# Antibody Fv variants against an XRE family transcriptional regulator

Target, an XRE family transcriptional regulator from Burkholderiaceae: MERSTRNPVLVAFGATVRRLRKERSLSQEAFGDLCGIDRSYMGGIERGEHNLALINIMKIVQALGIQPSEFFRYLDDKYKEE

Starting Fv, with each chain numbered sequentially: VH: QVQLVQSGAEVKKPGASVKVSCKASGYTFTDNDMHWVRQAPGQGLEYMGWIDDDDDDTNYAQKFQGRVTMTRDTSISTVYMEVRRLRSDDTAVYYCATPRKRNYVWGQGTLVTVSS VL: DIVMTQSPSSLSASVGDRVTITCRASQNLYLLLHWYQHEPGKAPKLLIYAAYRLAGGVTSRFSGSGSGTDFTLTISTLQPEDFATYYCLQLLKAPKTFGGGTKVDIK

Predicted structure:
Amino acid sequence: MERSTRNPVLVAFGATVRRLRKERSLSQEAFGDLCGIDRSYMGGIERGEHNLALINIMKIVQALGIQPSEFFRYLDDKYKEE
Amino acid sequence: QVQLVQSGAEVKKPGASVKVSCKASGYTFTDNDMHWVRQAPGQGLEYMGWIDDDDDDTNYAQKFQGRVTMTRDTSISTVYMEVRRLRSDDTAVYYCATPRKRNYVWGQGTLVTVSS
Amino acid sequence: DIVMTQSPSSLSASVGDRVTITCRASQNLYLLLHWYQHEPGKAPKLLIYAAYRLAGGVTSRFSGSGSGTDFTLTISTLQPEDFATYYCLQLLKAPKTFGGGTKVDIK
């Protein structure tokens, strides 16, 4: 999914969240419930439309059930893929 | 209140197909992604797969790849699960389930008997 | 697919006993493991999510621990209503996979 004005960091973050959510067989709504984030906002996050505060980033990482360091390893891997 | 109602029991011969429906109802239900789990007689729970509510993406257990298809008809709030090339060891109760509030709402189960 | 190995497959215990059930995963799950309670004829019930977090409405007699490949469910004081089969479920990688189950019988 592409947006004309989106920040590449937010796009990579959103893509990483979407990938990890889908690997866990969670819908956007189910994952939003785990995060305490509503479905429409979750969709925007995954598309790179929102610049999240650290607190919301940590809610997402906690809902994925992994350490913050592991999440950023996935994010780093996303940037290194060619 | 959210309810999942599944189609009735089926008896099939080896080599046939079965398609089980799972209809969601409830005025507070807003999540329609669907998981399928089965339990053969005397066996534990076996996860079969999942269909995502936002793009119909699916993931199937390796055991079922190529034999299982999950589809959705949003106009009638129904998900279908089809198993092809049935074998006698596919005899089981098949359940659909959808998440709610850190738990799952489950269908009543559909017994599929494959007689050889 | 990730293989989940549960032990024991069954056990007998008395009311009041401390019961411990284990799951081992074929690969690192981090904390992405749930514990379910299942009575025949009823829907499964989520007890523990993300390895150690208590699900809503679940009594604190249940607790979970572990990370990586080794996980434990503990029932601190077994009650008559705890007769059931317990399953671990991994959700790191699609498709989700259950352990083989542990049947808890009272004696």

All structures and effects described here are computed predictions and may not reflect real binding.

1. Introduced into CDR-L3 of the starting binder, VL Lys96His is a predicted improvement for binding. The starting design has no reliable placement on the target, whereas His96 hydrogen-bonds to the backbone of target Arg24 and rests against target Ser25. A compact, largely neutral ring probably suits this site better than a long cation beside an arginine. The variant becomes the running best.

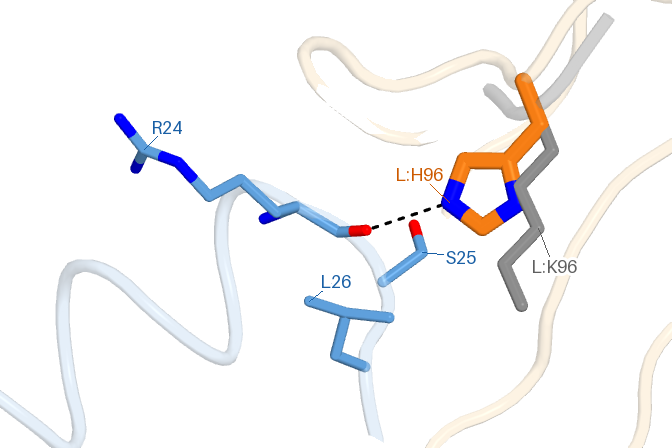
VL Lys96His near target Arg24, Ser25 and Leu26, with the old binder overlaid on the new pose (old side chain gray, new one orange, target residues blue). In every panel, a dashed line is a polar contact in that particular model; a bond that most other predictions lack is treated as absent in the text.

2. The VH His35Tyr variant, in CDR-H1, is predicted to bind about as strongly as the running best. His35 only grazes target Ser25, while tyrosine lies against it and hydrogen-bonds to the backbone of target Ser25 and Ser27. VL Leu91 also settles against target Leu26. The added contacts bring no clear benefit, and His35 stays.

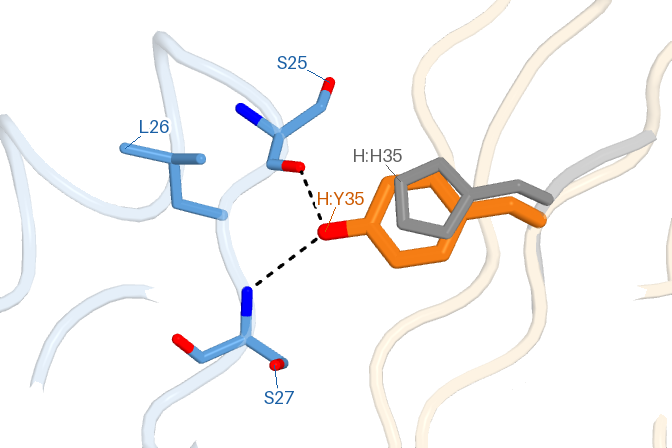
VH His35Tyr with target Ser25, Leu26 and Ser27.

3. When VL Leu91Arg is applied in CDR-L3, contact with the target should weaken sharply. Leu91 lightly touches target Arg24 and Leu26, and with arginine the complex has no dependable pose. A long, charged side chain is probably hard to accommodate beside a leucine and another arginine. Leu91 is retained.

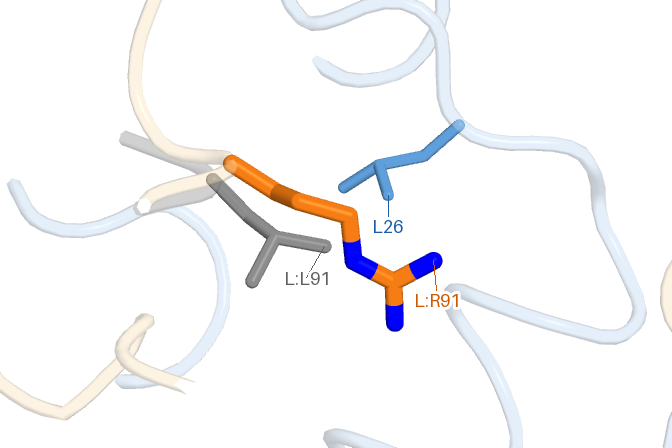
VL Leu91Arg overlaid on the earlier pose, with target Leu26.

4. In CDR-H2, VH Asp54Glu is an expected gain for binding. Asp54 forms salt bridges with target Arg18 and Lys22, whereas Glu54 pairs with target Arg18 and Arg21. The extra methylene appears to place the carboxylate better within this basic patch, despite bringing it near the like charge of target Glu46. The mutation is carried forward.

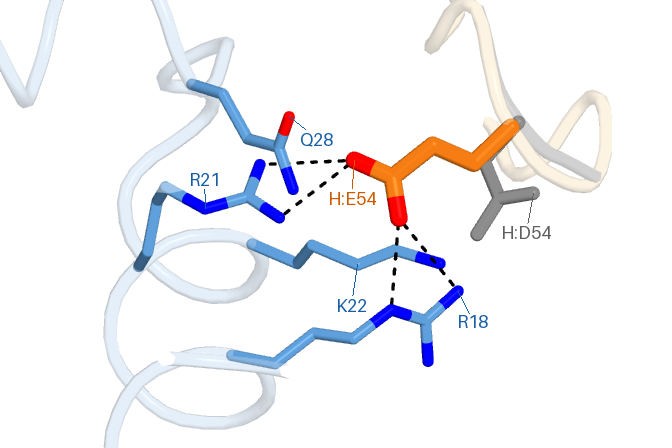
VH Asp54Glu with target Arg18, Arg21, Lys22 and Gln28.

5. The VL His96Lys variant, which restores the starting residue, is predicted to bind far less strongly than the running best. The hydrogen bond to the target Arg24 backbone and the packing against target Ser25 give way to an uncertain pose. Even with VH Glu54 present, the interface seems to depend on the histidine, which is kept.

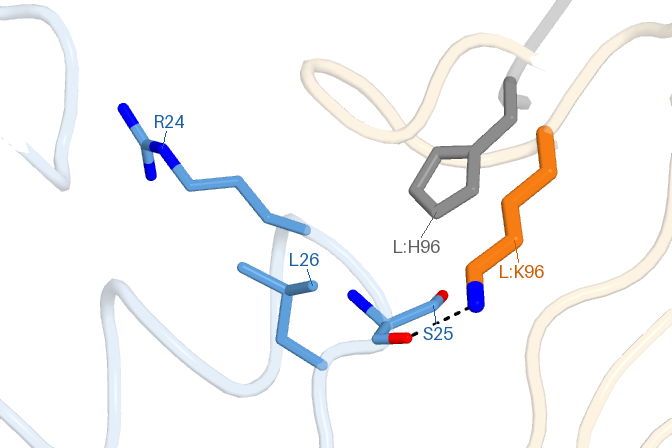
VL His96Lys with target Arg24, Ser25 and Leu26.

6. With VH Asp55Gln in CDR-H2, binding should weaken. Asp55 makes salt bridges with target Arg18 and Lys22, but the neutral glutamine holds no lasting contact. Farther away, VL Tyr30 loses its hydrogen bond to target Gln67, and VL Arg53 its bond to the target Asp33 backbone. The negative charge probably helps anchor the whole Fv, and Asp55 remains.

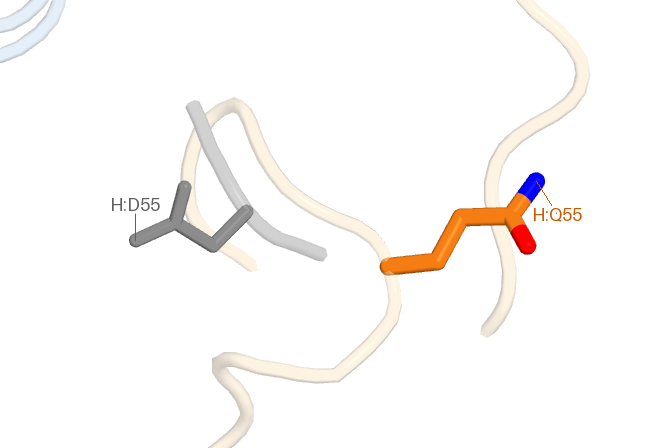
VH Asp55Gln, with the old binder overlaid on the new pose and no target residue close enough to draw.

7. Introduced into this binder, VH His35Leu is a large predicted setback. The light touch on target Ser25 disappears, as does the backbone hydrogen bond from VH Arg102 to target Asp33. Because tyrosine is tolerated here, the position may need a flat ring or a polar group, and leucine offers neither. His35 is kept.

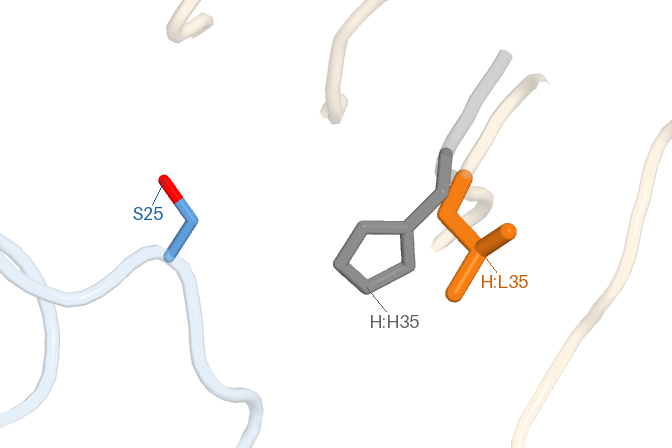
VH His35Leu with target Ser25.

8. For the VL Leu91His variant, computed binding is much weaker than for the running best. Leucine's marginal contacts with target Arg24 and Leu26 are replaced by a complex that cannot be placed reliably. Together with the arginine result, this suggests that the site needs a nonpolar side chain. Leu91 again stays.

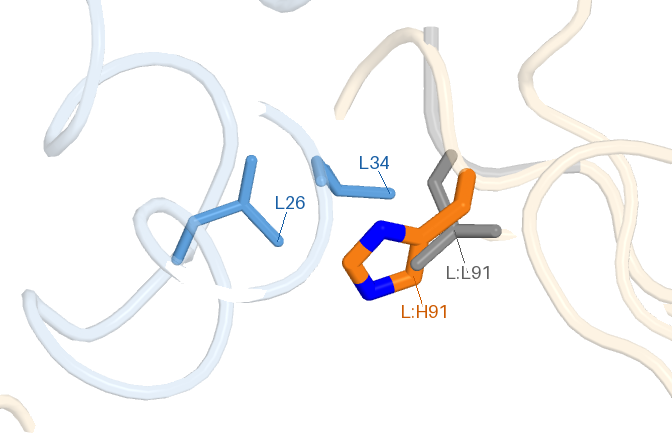
VL Leu91His overlaid on the earlier pose, with target Leu26 and Leu34.

9. When VH Glu54Gln is applied, the hold on the target should loosen. The salt bridges with target Arg18 and Arg21 become hydrogen bonds to target Arg18 and Gln28, and VH Asn59 gains a hydrogen bond to the target Lys22 backbone. Glutamine has about the same reach as glutamate, so the missing charge is the likely cause, outweighing any relief of repulsion from target Glu46. Glu54 is retained.

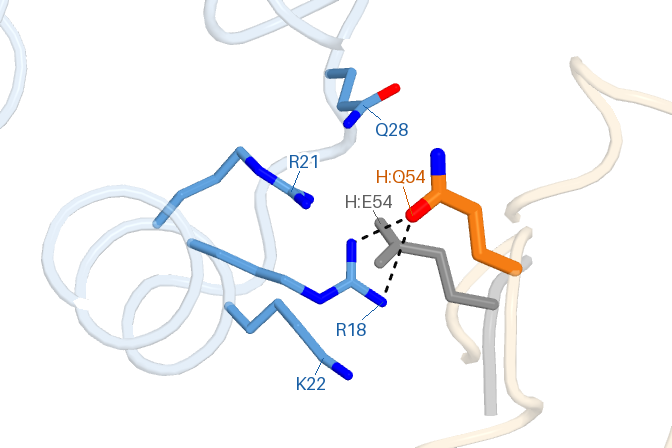
VH Glu54Gln with target Arg18, Arg21, Lys22 and Gln28.

10. In CDR-H3, VH Arg102Lys is a predicted improvement for binding. Both residues lie against target Asp33 and hydrogen-bond to it through their backbone, so the contacts do not explain the gain. Lysine keeps a positive charge beside this acidic residue with a smaller end group. The variant becomes the running best.

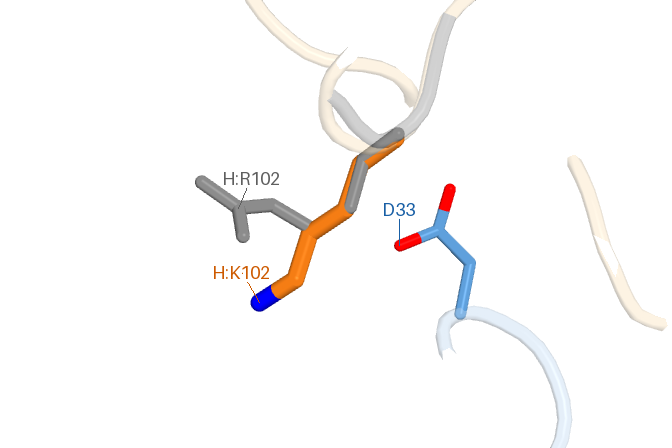
VH Arg102Lys with target Asp33.

11. The VH Asn103Leu variant, also in CDR-H3, is expected to bind less strongly than the running best. Asn103 brushes target Asp33, whereas leucine makes no persistent contact, and VH Trp50 loses its packing against target Leu26. The effect may be indirect, acting through the shape of the loop. Asn103 stays.

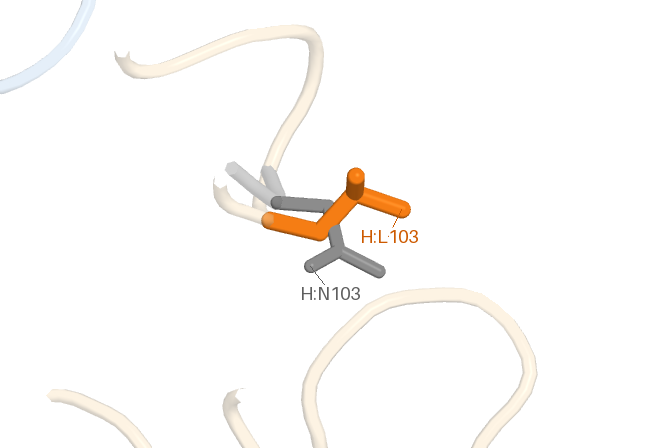
VH Asn103Leu, with no target residue close enough to draw.

12. When the reversion VH Glu54Asp is applied, binding should weaken markedly. The shorter side chain keeps the salt bridge with target Arg18 but loses the one with target Arg21. VL Tyr30 also comes away from target Ile66, and VL Ala94 from target Arg24. Position 54 thus appears to need length as well as charge, and glutamate is kept.

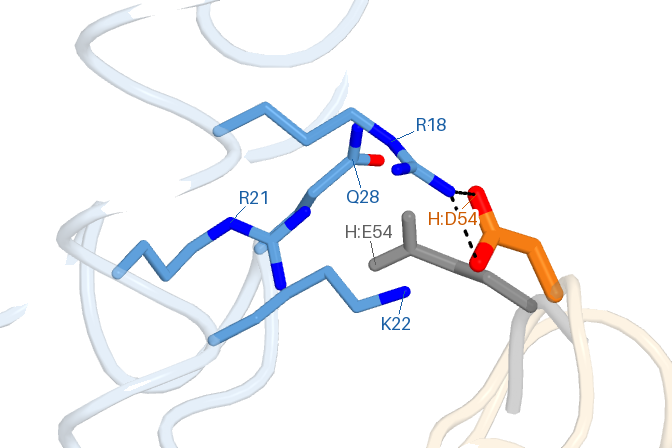
VH Glu54Asp with target Arg18, Arg21, Lys22 and Gln28.

13. Introduced into this binder, VL Leu91Ile is an expected gain for binding. In the running best, Leu91 now sits against target Leu34, and isoleucine does the same. It preserves the nonpolar character that arginine and histidine lack. Its branching may fit the site better, although the contacts show no difference. The mutation is carried forward.

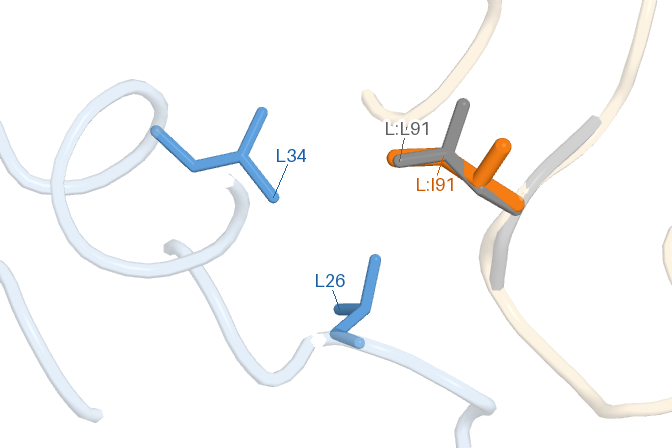
VL Leu91Ile with target Leu26 and Leu34.

14. The VH Asn59Asp variant, in CDR-H2, is predicted to bind about as strongly as the running best. Asn59 hydrogen-bonds to target Ser25 and the target Lys22 backbone, while aspartate only skims Ser25. These bonds may contribute little, or the added charge near the basic patch may offset their loss. Asn59 remains.

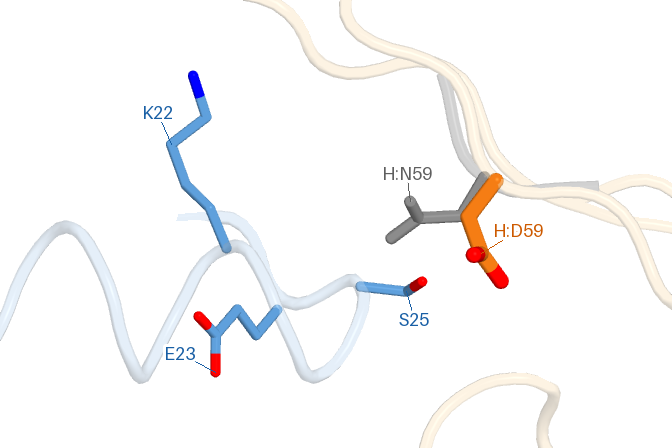
VH Asn59Asp with target Lys22, Glu23 and Ser25.

15. With VH Asn103Asp, binding should weaken. Neither residue makes a lasting target contact in this background, so the contacts leave the result unexplained. Since leucine is also unfavorable, the asparagine may support the conformation of CDR-H3, and it is kept.

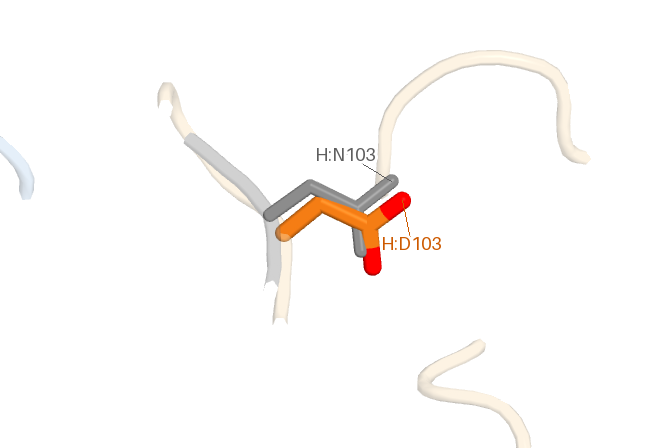
VH Asn103Asp, with no target residue close enough to draw.

16. In CDR-H1, VH Asp33Asn is a large predicted setback for binding. VH Asp33 rests against target Ser27 and hydrogen-bonds to it. With asparagine the pose shifts, and the residue instead lies against target Lys22 and bonds to its backbone. VH Thr30 and His35 gain hydrogen bonds to target Arg18 and Ser25, respectively. However, VH Trp50 leaves target Ser25 and Leu26 for Glu23, and VH Asp53 loses its salt bridge with target Arg39. The carboxylate probably holds the binder in register, and it is retained.

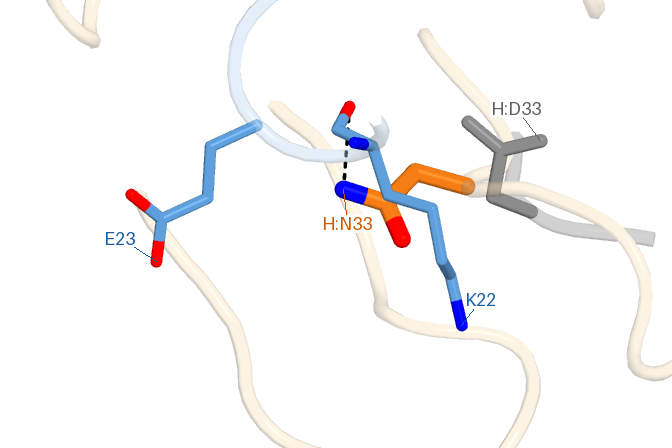
VH Asp33Asn with target Lys22 and Glu23, the old binder overlaid on the new pose.

17. For the VL Leu92Phe variant, in CDR-L3, computed binding is far weaker than for the running best. Both side chains sit against target Gly65, so the contacts do not account for the drop. The larger, rigid ring may fit poorly so close to the target backbone. Leu92 stays.

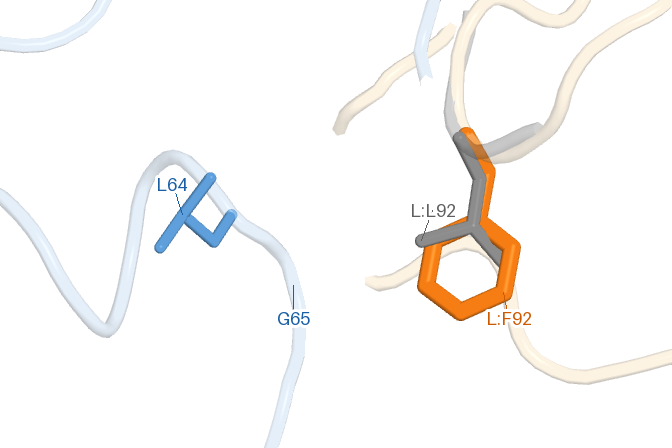
VL Leu92Phe with target Leu64 and Gly65.

The best design overall carries VH Asp54Glu, VH Arg102Lys, VL Leu91Ile and VL Lys96His. It has a confidently modelled interface and is predicted to bind far better than the starting Fv.

Final sequence: VH: QVQLVQSGAEVKKPGASVKVSCKASGYTFTDNDMHWVRQAPGQGLEYMGWIDDEDDDTNYAQKFQGRVTMTRDTSISTVYMEVRRLRSDDTAVYYCATPRKKNYVWGQGTLVTVSS VL: DIVMTQSPSSLSASVGDRVTITCRASQNLYLLLHWYQHEPGKAPKLLIYAAYRLAGGVTSRFSGSGSGTDFTLTISTLQPEDFATYYCLQILKAPHTFGGGTKVDIK

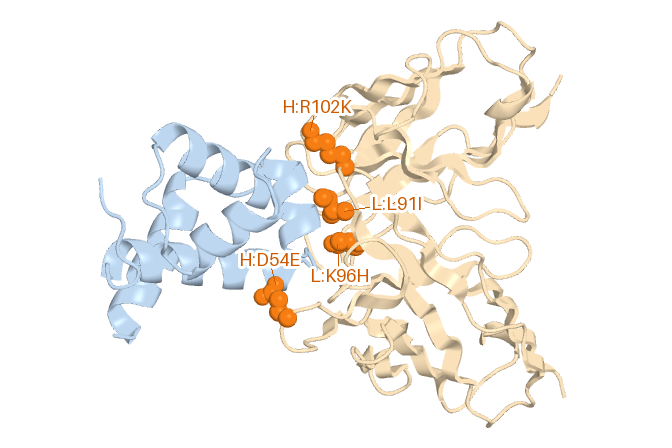
The final complex, with the target in pale blue, the binder in pale orange and the side chains that differ from the start as orange spheres.

Against this target, the predictions favor an acidic CDR-H2 facing the basic residues Arg18, Arg21, Lys22 and Arg39. VH Glu54 supplies both charge and reach, and Asp55 is preferred to glutamine. VH Asp52, Asp53 and Asp57 add salt bridges, although their individual contributions are untested.

Along the target's Arg24 to Ser27 stretch, the predictions favor histidine at VL 96, aspartate at VH 33, and histidine or tyrosine at VH 35, with VH Trp50 lying over target Lys22, Ser25 and Leu26. Target Leu34 and Gly65 are best met by medium-sized aliphatic side chains, isoleucine at VL 91 and leucine at VL 92. CDR-H3 contacts target Glu29, Ala30 and Asp33, with lysine preferred at VH 102 and asparagine at VH 103. VH 59 accepts asparagine or aspartate.

The predictions disfavor neutral amides at VH 33, 54 and 55, a shorter acid at VH 54, leucine at VH 35, and leucine or aspartate at VH 103. In CDR-L3, they argue against lysine at VL 96, arginine or histidine at VL 91, and phenylalanine at VL 92.